The target is a DUF6922 domain-containing protein from Flavobacteriaceae.

Target sequence: MAKAINISEVFPKQAFWDMDCSRLSIERDKAIIIPRVLMTTNEASFSKDIAIVESVYNTNEIYSTLKETKERISNNVCRMVSKRYKKPTFLRYKF

Starting minibinder: NRKLSKRELAIRAFKKVAREKLGEEAEDYEEYAQAIEMLEKNSPEELTEEKLENMVEFMAKLLKNLAKGKFSVEFLRKKLRKAFEELVKENENQ

The two are predicted to dock like this:
């Protein structure tokens, strides 16, 4: 059986400051969880932050979720993820 | 003047600290617009002390990215918390 995952112990609590983590589901709510964990990343912390997400989700889930999510994620994060997975770069905002 | 919500005060605190630490051009950055949009659109049903601490930590991380790492998260968190508390006090006195 898959291990039970406590979202607040795996992912930074501050990413979910506006909601109740106990109501989140790894499988149901990846469109929220994946971008929220990566929203505060930067070039210095990206390897650590993305590794946390990869401990729960596979690369295809991460890439496709970020490409399609309604959550606000920066173009810089999109570029870093696309580069890491060697996939086409996509942008969420045009500047 | 009407009493401002804690969300509105948090937005003002973020803007105040951003201007103080980065100057008026802080508003021109993508990360600033994203942070403001998130704060405006996300509305916690209840802003407990724990949720406030988490929100301030999240905002401090966004602000650190905006500042390109000039300041630690801990320093920015303290500045944001102080600015928020000052604004709450001012809001109560109006």
């Amino acid at each position: 059986m898959a291990k039970a995952i406590n979202i607040s112990e795996v992912f930074p609590k501050q990413a979910f400051w506006d909601m109740d983590c106990s109501r989140l589901s790894i499988e149901r709510d990846k469109a929220i969880i994946i971008p929220r964990v990566l929203m505060t990343t930067n070039e210095a912390s990206f390897s650590k932050d993305i590794a946390i997400v990869e401990s729960v989700y596979n690369t295809n889930e991460i890439y496709s979720t970020l490409k399609e999510t309604k959550e606000r994620i920066s173009n810089n994060v999109c570029r870093m993820v696309s580069k890491r997975y060697k996939k086409p770069t996509f942008l969420r905002y045009k500047f | 003047n009407r009493k401002l919500s804690k969300r509105e005060l948090a937005i003002r605190a973020f803007k105040k600290v951003a201007r103080e630490k980065l100057g008026e051009e802080a508003e021109d950055y993508e990360e600033y617009a994203q942070a403001i949009e998130m704060l405006e659109k996300n509305s916690p049903e209840e802003l407990t002390e724990e949720k406030l601490e988490n929100m301030v930590e999240f905002m401090a991380k966004l602000l650190k990215n905006l500042a390109k790492g000039k300041f630690s998260v801990e320093f920015l968190r303290k500045k944001l918390r102080k600015a928020f508390e000052e604004l709450v006090k001012e809001n109560e006195n109006q």

All structures and binding outcomes here are computed, and none has been checked by experiment.

When F58Q is introduced into the starting design, our first baseline, predicted binding is greatly weakened. Phe58, on the binder's helix 4, lies against the target's Gln14, Ala15, Trp17, Met39 and Thr40, and the mutant has no reliable docking position. A polar amide is probably a poor substitute for an aromatic ring in this largely hydrophobic patch.

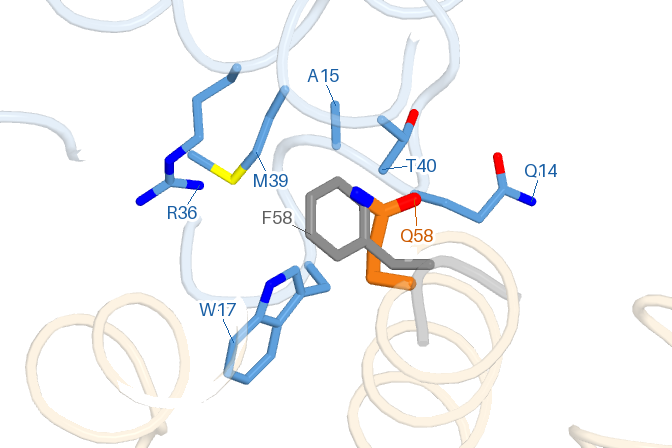
F58Q near target Gln14, Trp17, Met39 and Thr40, with the old side chain in gray, the new in orange and target residues in blue. Throughout, dashed lines are the polar contacts of just the one model drawn; the text follows the consensus of the predictions, so the two can differ.

Carrying N42S, the binder is predicted to bind better, and this mutant becomes the baseline. The binder's Asn42, on helix 3, touches target Trp17 and Asp18 and hydrogen-bonds to Arg36. Serine keeps the packing but gives up the hydrogen bond, so the contacts do not explain the gain.

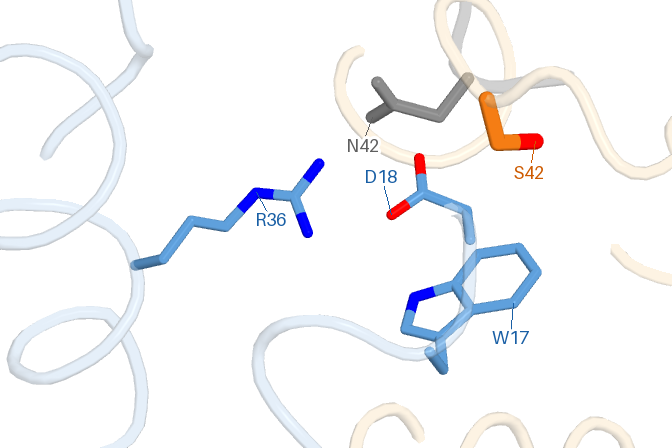
N42S beside target Trp17, Asp18 and Arg36.

Introduced together, E30M, L47I and L62I are a setback for predicted binding. On helix 3, Glu30 hydrogen-bonds to the backbone of target Asn75, which methionine's side chain cannot do; it rests against Arg72, Ser74 and Tyr93 instead. In a binder loop, Ile47 only grazes the target's Trp17, which leucine packed against, while Ile62 keeps its contacts with target Met39 and Thr40. Either loss could matter, and we cannot separate them.

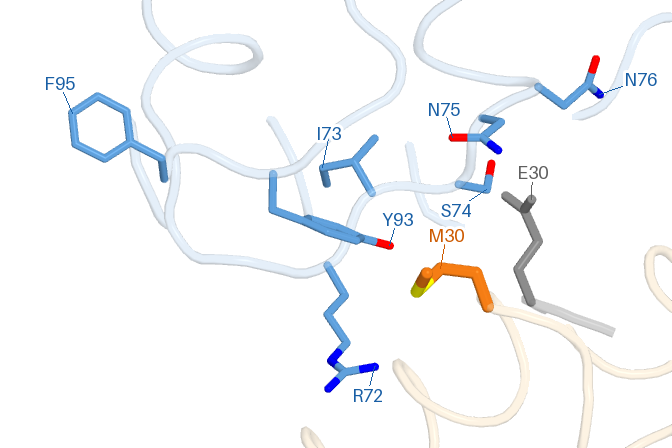
E30M near target Arg72, Ser74, Asn75, Tyr93 and Phe95.

When N65Y is introduced, predicted binding falls sharply. Asn65, on helix 4, hydrogen-bonds to a target loop, through the backbone of Thr40 and Thr41 and through Asn42. With tyrosine, no credible complex emerges. The bulky ring presumably cannot reproduce the close polar fit of a small amide.

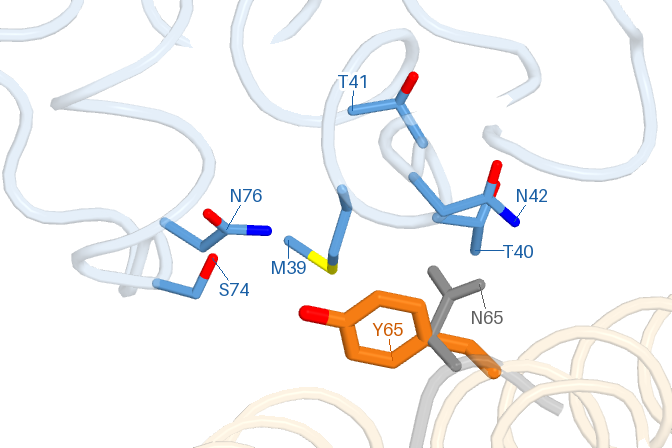
N65Y beside target Thr40, Thr41 and Asn42.

Carrying E30T, S42I and L62H, the binder is expected to bind far worse than the baseline, and its placement becomes uncertain. Threonine may be too short to reach the target's Asn75 backbone, isoleucine adds bulk near target Trp17, and histidine brings polarity to a leucine site against target Met39 and Thr40. No single change can be blamed.

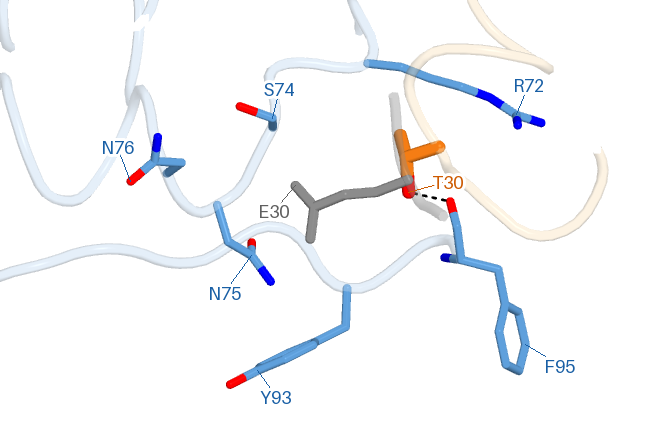
E30T near target Ser74, Asn75 and Phe95.

Introduced into the baseline, V56L is neutral for predicted binding and is not kept. Neither side chain at this helix 4 position makes lasting contact with the target. Elsewhere, the binder's Ser43 gains a backbone hydrogen bond to target Asp18 while Glu30 loses packing on target Asn75 and Phe95, perhaps an even trade.

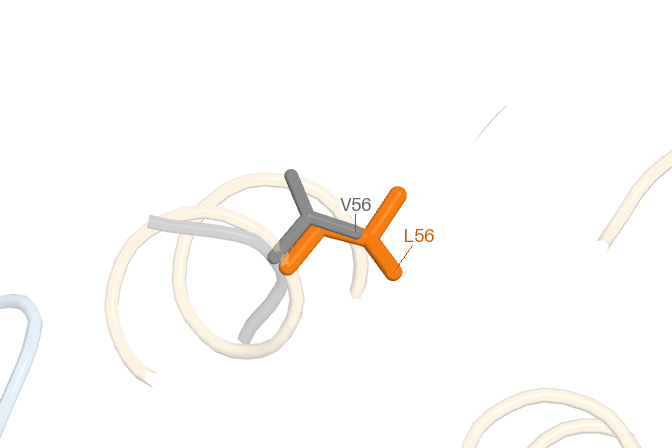
V56L, with no target residue near enough to draw.

When M38D is introduced, modelled binding is severely weakened and no dependable pose remains. Met38, on helix 3, packs against target Trp17, Arg36 and Met39. A nearby arginine might seem to invite an acid, but aspartate removes hydrophobic surface and probably pays heavily for shedding its water.

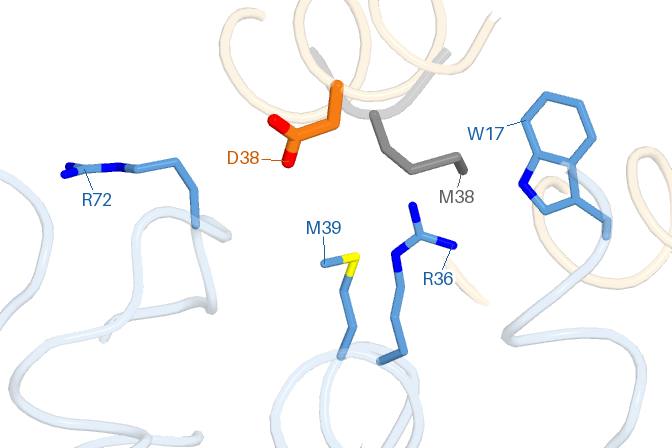
M38D among target Trp17, Arg36, Met39 and Arg72.

Carrying M55I, the binder is predicted to bind worse. Both side chains touch target Trp17 from helix 4, and the binder's Gln34 swaps its hydrogen bond from the backbone of target Arg72 to that of Ser74. These contacts give no clear cause, though flexible methionine may fit the tryptophan ring better than branched isoleucine does.

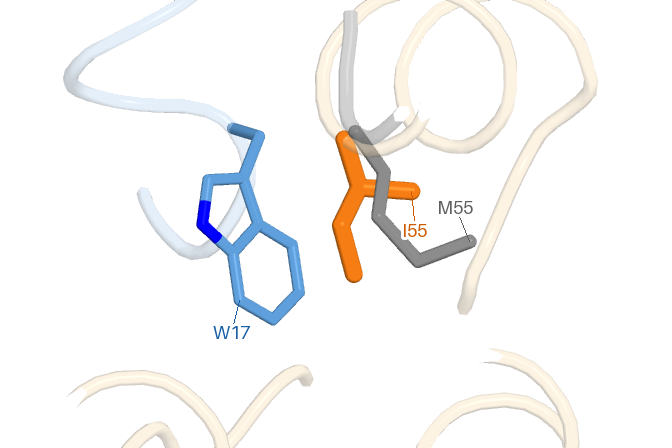
M55I against target Trp17.

Introduced into the baseline, F58E is a major setback for predicted binding. As with glutamine, the binder cannot be docked with confidence. Charged or neutral, a polar side chain seems unable to replace the ring against target Trp17 and Met39.

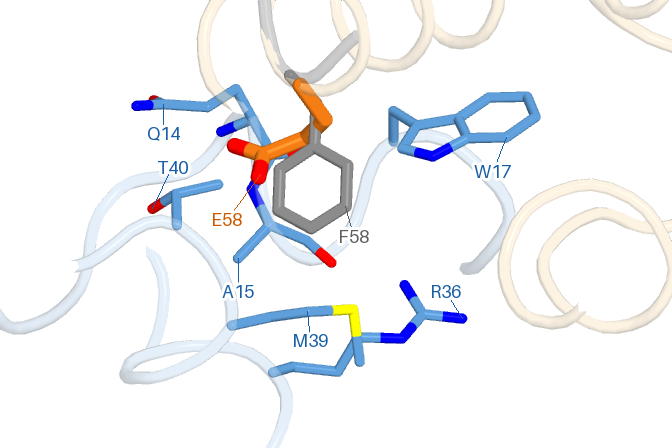
F58E near target Trp17, Met39 and Thr40, with the mutant overlaid on the earlier pose.

When M55Q is introduced, predicted binding drops steeply, leaving no trustworthy pose. Glutamine is about as long as methionine, so length is evidently not enough. Together with the milder loss for isoleucine, this suggests that target Trp17 favors a partner that is both nonpolar and suitably shaped.

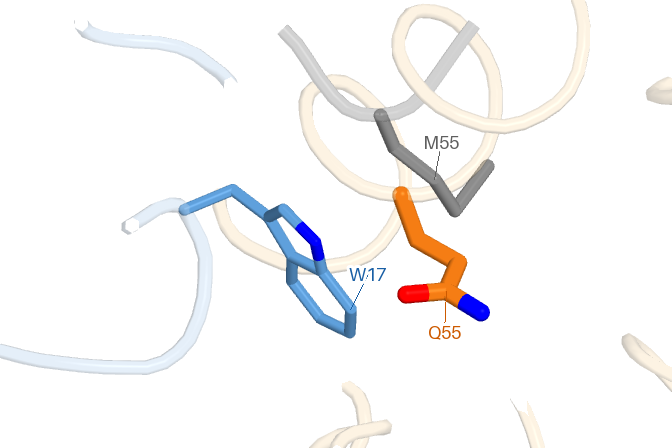
M55Q beside target Trp17.

Carrying A33Q, the binder is expected to bind like the baseline, which stays in place. Ala33, on helix 3, just brushes target Arg72, and glutamine finds no stable partner. The binder's Glu30 also loses its contacts with target Ser74 and Asn75, including the hydrogen bond, so that bond appears dispensable.

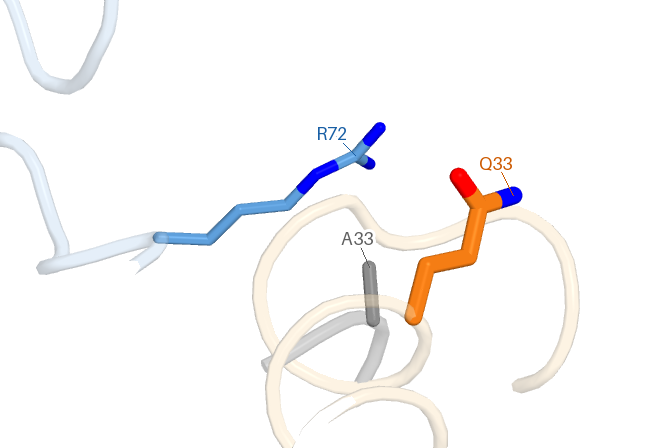
A33Q near target Arg72.

Introduced together, A33L, E37D and S42I are a large improvement for predicted binding, and all three enter the baseline. The binder shifts on the target, and Leu33 now reaches target Phe95. Also on helix 3, Asp37 keeps glutamate's salt bridge to target Arg72 and adds packing and a hydrogen bond with Tyr93. Ile42 still touches target Trp17 but exchanges Asp18 for Arg36. The binder's Gln34 takes over from Glu30 in bonding to the target's Asn75 backbone, and settles against Tyr93 and Phe95.

Closer engagement of the target's C-terminal aromatic residues plausibly helps, but credit belongs to the set. Notice that S42I also appeared in a mutant that fared very badly: a group's result says little about each member.

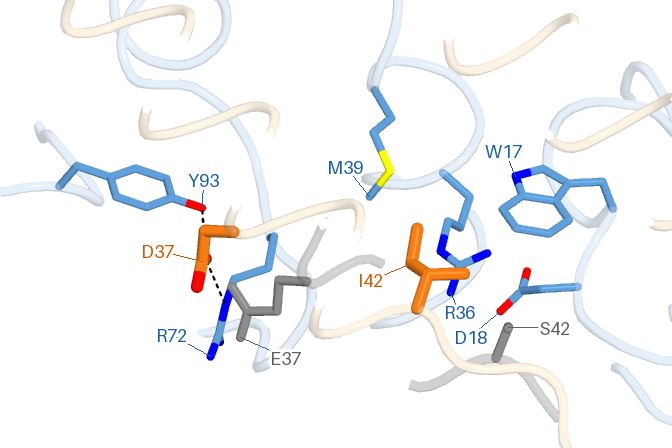
E37D and S42I with target Trp17, Arg36, Arg72 and Tyr93.

When D37L is introduced, predicted binding is greatly weakened. Leucine still touches target Arg72, but the salt bridge and the hydrogen bond to Tyr93 are gone. The binder shifts again, and its Gln34 loses hold of target Asn75 and Phe95. Since the two side chains have similar shapes, the carboxylate is probably what matters.

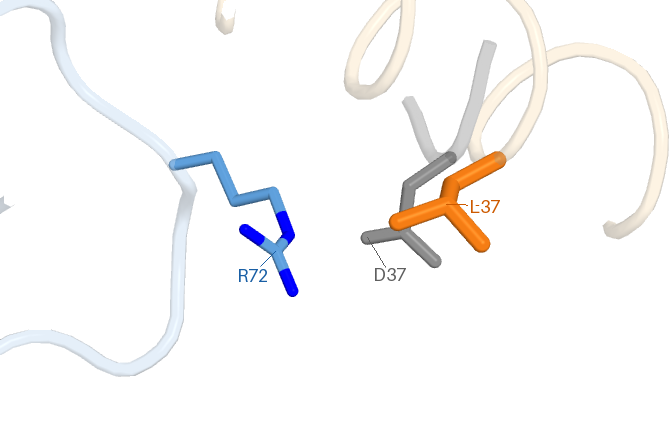
D37L beside target Arg72, with the old binder overlaid on the new pose.

Carrying M38I, the binder is predicted to bind better, and the change is kept. In the current pose, Met38 lies along target Arg72, Ile73 and Ser74, whereas isoleucine sits against Met39 and Arg72. Pairing a compact hydrophobic group with the target's methionine may explain the gain, and is consistent with aspartate's poor showing here.

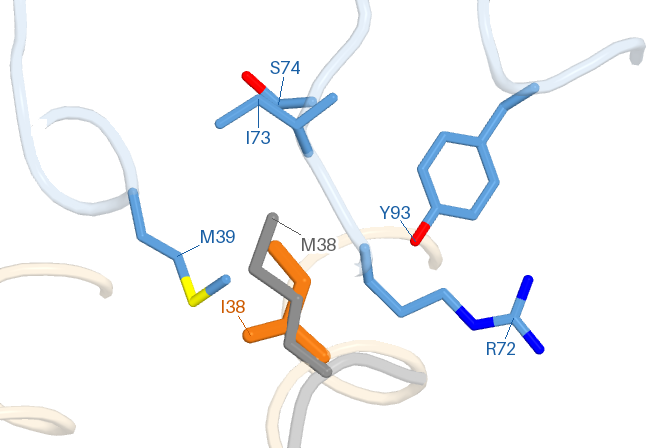
M38I near target Met39, Arg72, Ile73 and Ser74.

Introduced together, D28K, T48K and E50D are a severe setback for predicted binding, with no convincing complex. These positions, in helix 2, a loop and helix 4 respectively, have no persistent target contacts, so contacts cannot explain the result. Added positive charge or a disturbed binder fold might be responsible.

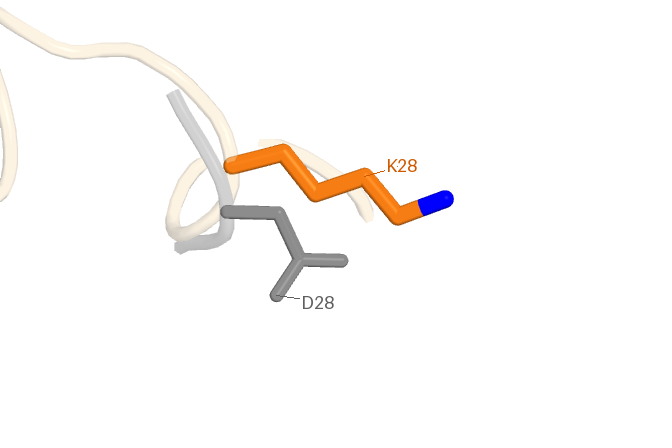
D28K with the mutant overlaid on the earlier pose, and no target residue near enough to draw.

When L33E, D37A and L62Q are introduced, modelled binding collapses and the pose becomes unreliable. Alanine cannot make aspartate's bonds to target Arg72 and Tyr93, and polar residues replace the leucines facing target Phe95 and Thr40. Losing the acid fits the D37L result, though any of these changes may contribute.

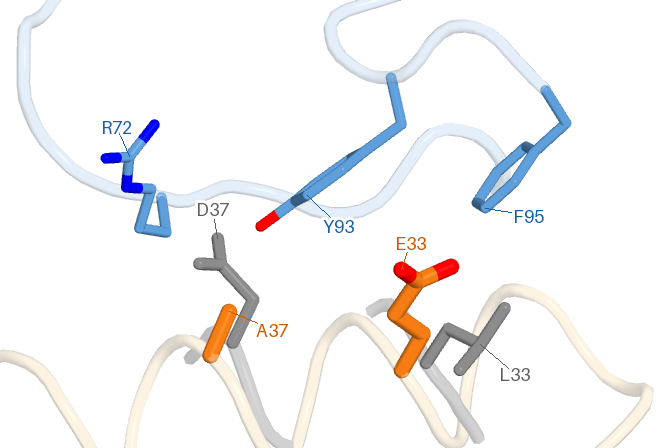
D37A and L33E near target Arg72, Tyr93 and Phe95, with the mutant overlaid on the earlier pose.

Carrying Q34E, N54G and G69N, the binder is expected to bind better, and this mutant becomes the baseline. Glu34 retains the hydrogen bond to the target's Asn75 backbone and the packing on Ser74, Tyr93 and Phe95. On helix 4, Gly54 gives up asparagine's contact with target Trp17, but its backbone hydrogen-bonds to Gln14. Loop position 69, previously without a steady partner, now hydrogen-bonds to the target's Asn42. The new bonds are a plausible source of the gain, although no change is tested alone.

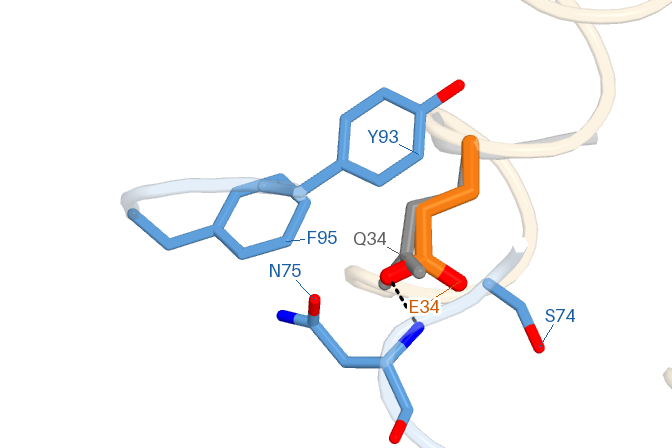
Q34E with target Ser74, Asn75, Tyr93 and Phe95.

Introduced into the baseline, I42Y is neutral for predicted binding and is not adopted. Tyrosine leaves target Trp17 and Asp18, stays on Arg36, and reaches Met39, Glu71 and Arg72, hydrogen-bonding to Glu71 and the Arg72 backbone. The new interactions may merely offset those lost.

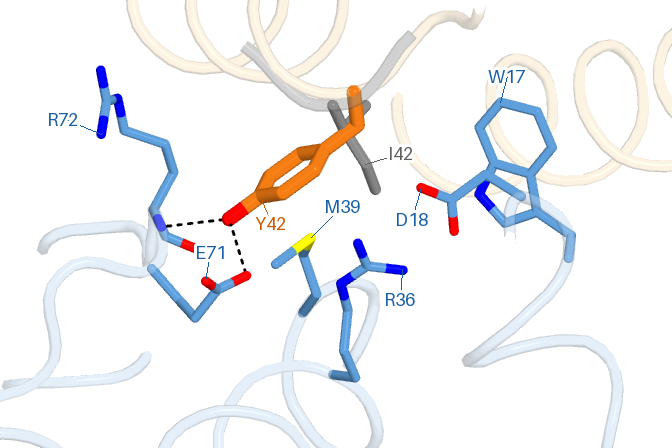
I42Y among target Trp17, Asp18, Arg36, Met39, Glu71 and Arg72.

When G54E, E57R and F58L are introduced, predicted binding is much weaker, and no pose can be trusted. Glutamate adds bulk where the binder's backbone meets target Gln14, and arginine reverses a charge beside the same residue. Leucine offers target Trp17 and Met39 less surface than phenylalanine does. Earlier results make position 58 a suspect, but do not establish that leucine alone would fail.

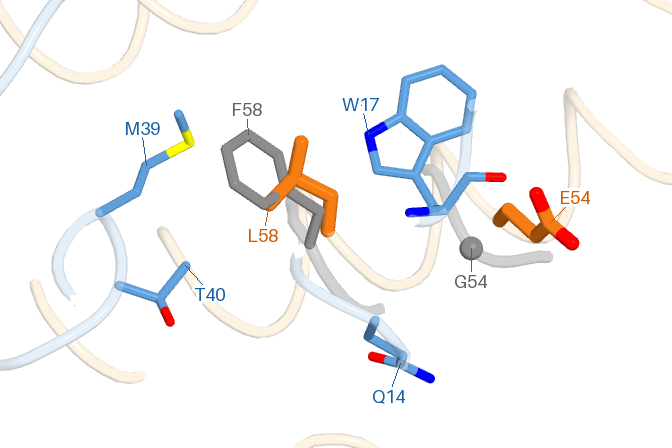
F58L and G54E near target Gln14, Trp17, Met39 and Thr40.

The best design overall carries A33L, Q34E, E37D, M38I, N42I (by way of serine), N54G and G69N. Its interface is modelled with confidence, and it is predicted to bind far better than the starting design.

Final sequence: NRKLSKRELAIRAFKKVAREKLGEEAEDYEEYLEAIDILEKISPEELTEEKLEGMVEFMAKLLKNLAKNKFSVEFLRKKLRKAFEELVKENENQ

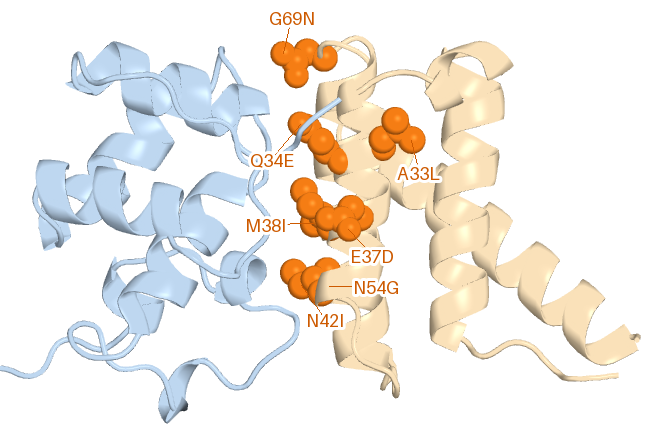
The final complex, with the target in pale blue, the binder in pale orange and side chains that differ from the start as orange spheres.

For this target, the predictions favor hydrophobic cover over its Trp17, Met39 and Thr40, supplied by the binder's Phe58, Met55 and Ile38, with Leu62 alongside. They also favor an acid at binder position 37, where aspartate engages both Arg72 and Tyr93 of the target, and a small amide at position 65 to bond with the target's Thr40 to Asn42 loop. With less certainty, because they arrive in groups, they support Leu33 against target Phe95, Glu34 at the Asn75 backbone, Gly54 beside Gln14 and Asn69 beside the target's Asn42. Binder position 42 accepts varied side chains.

The predictions argue against polar or charged replacements at binder positions 38, 55 and 58, isoleucine at 55, a bulky ring at 65 and loss of the carboxylate at 37. They also call for care with charge changes away from the interface, and give no reason to assume that extra hydrogen bonds always make a better design.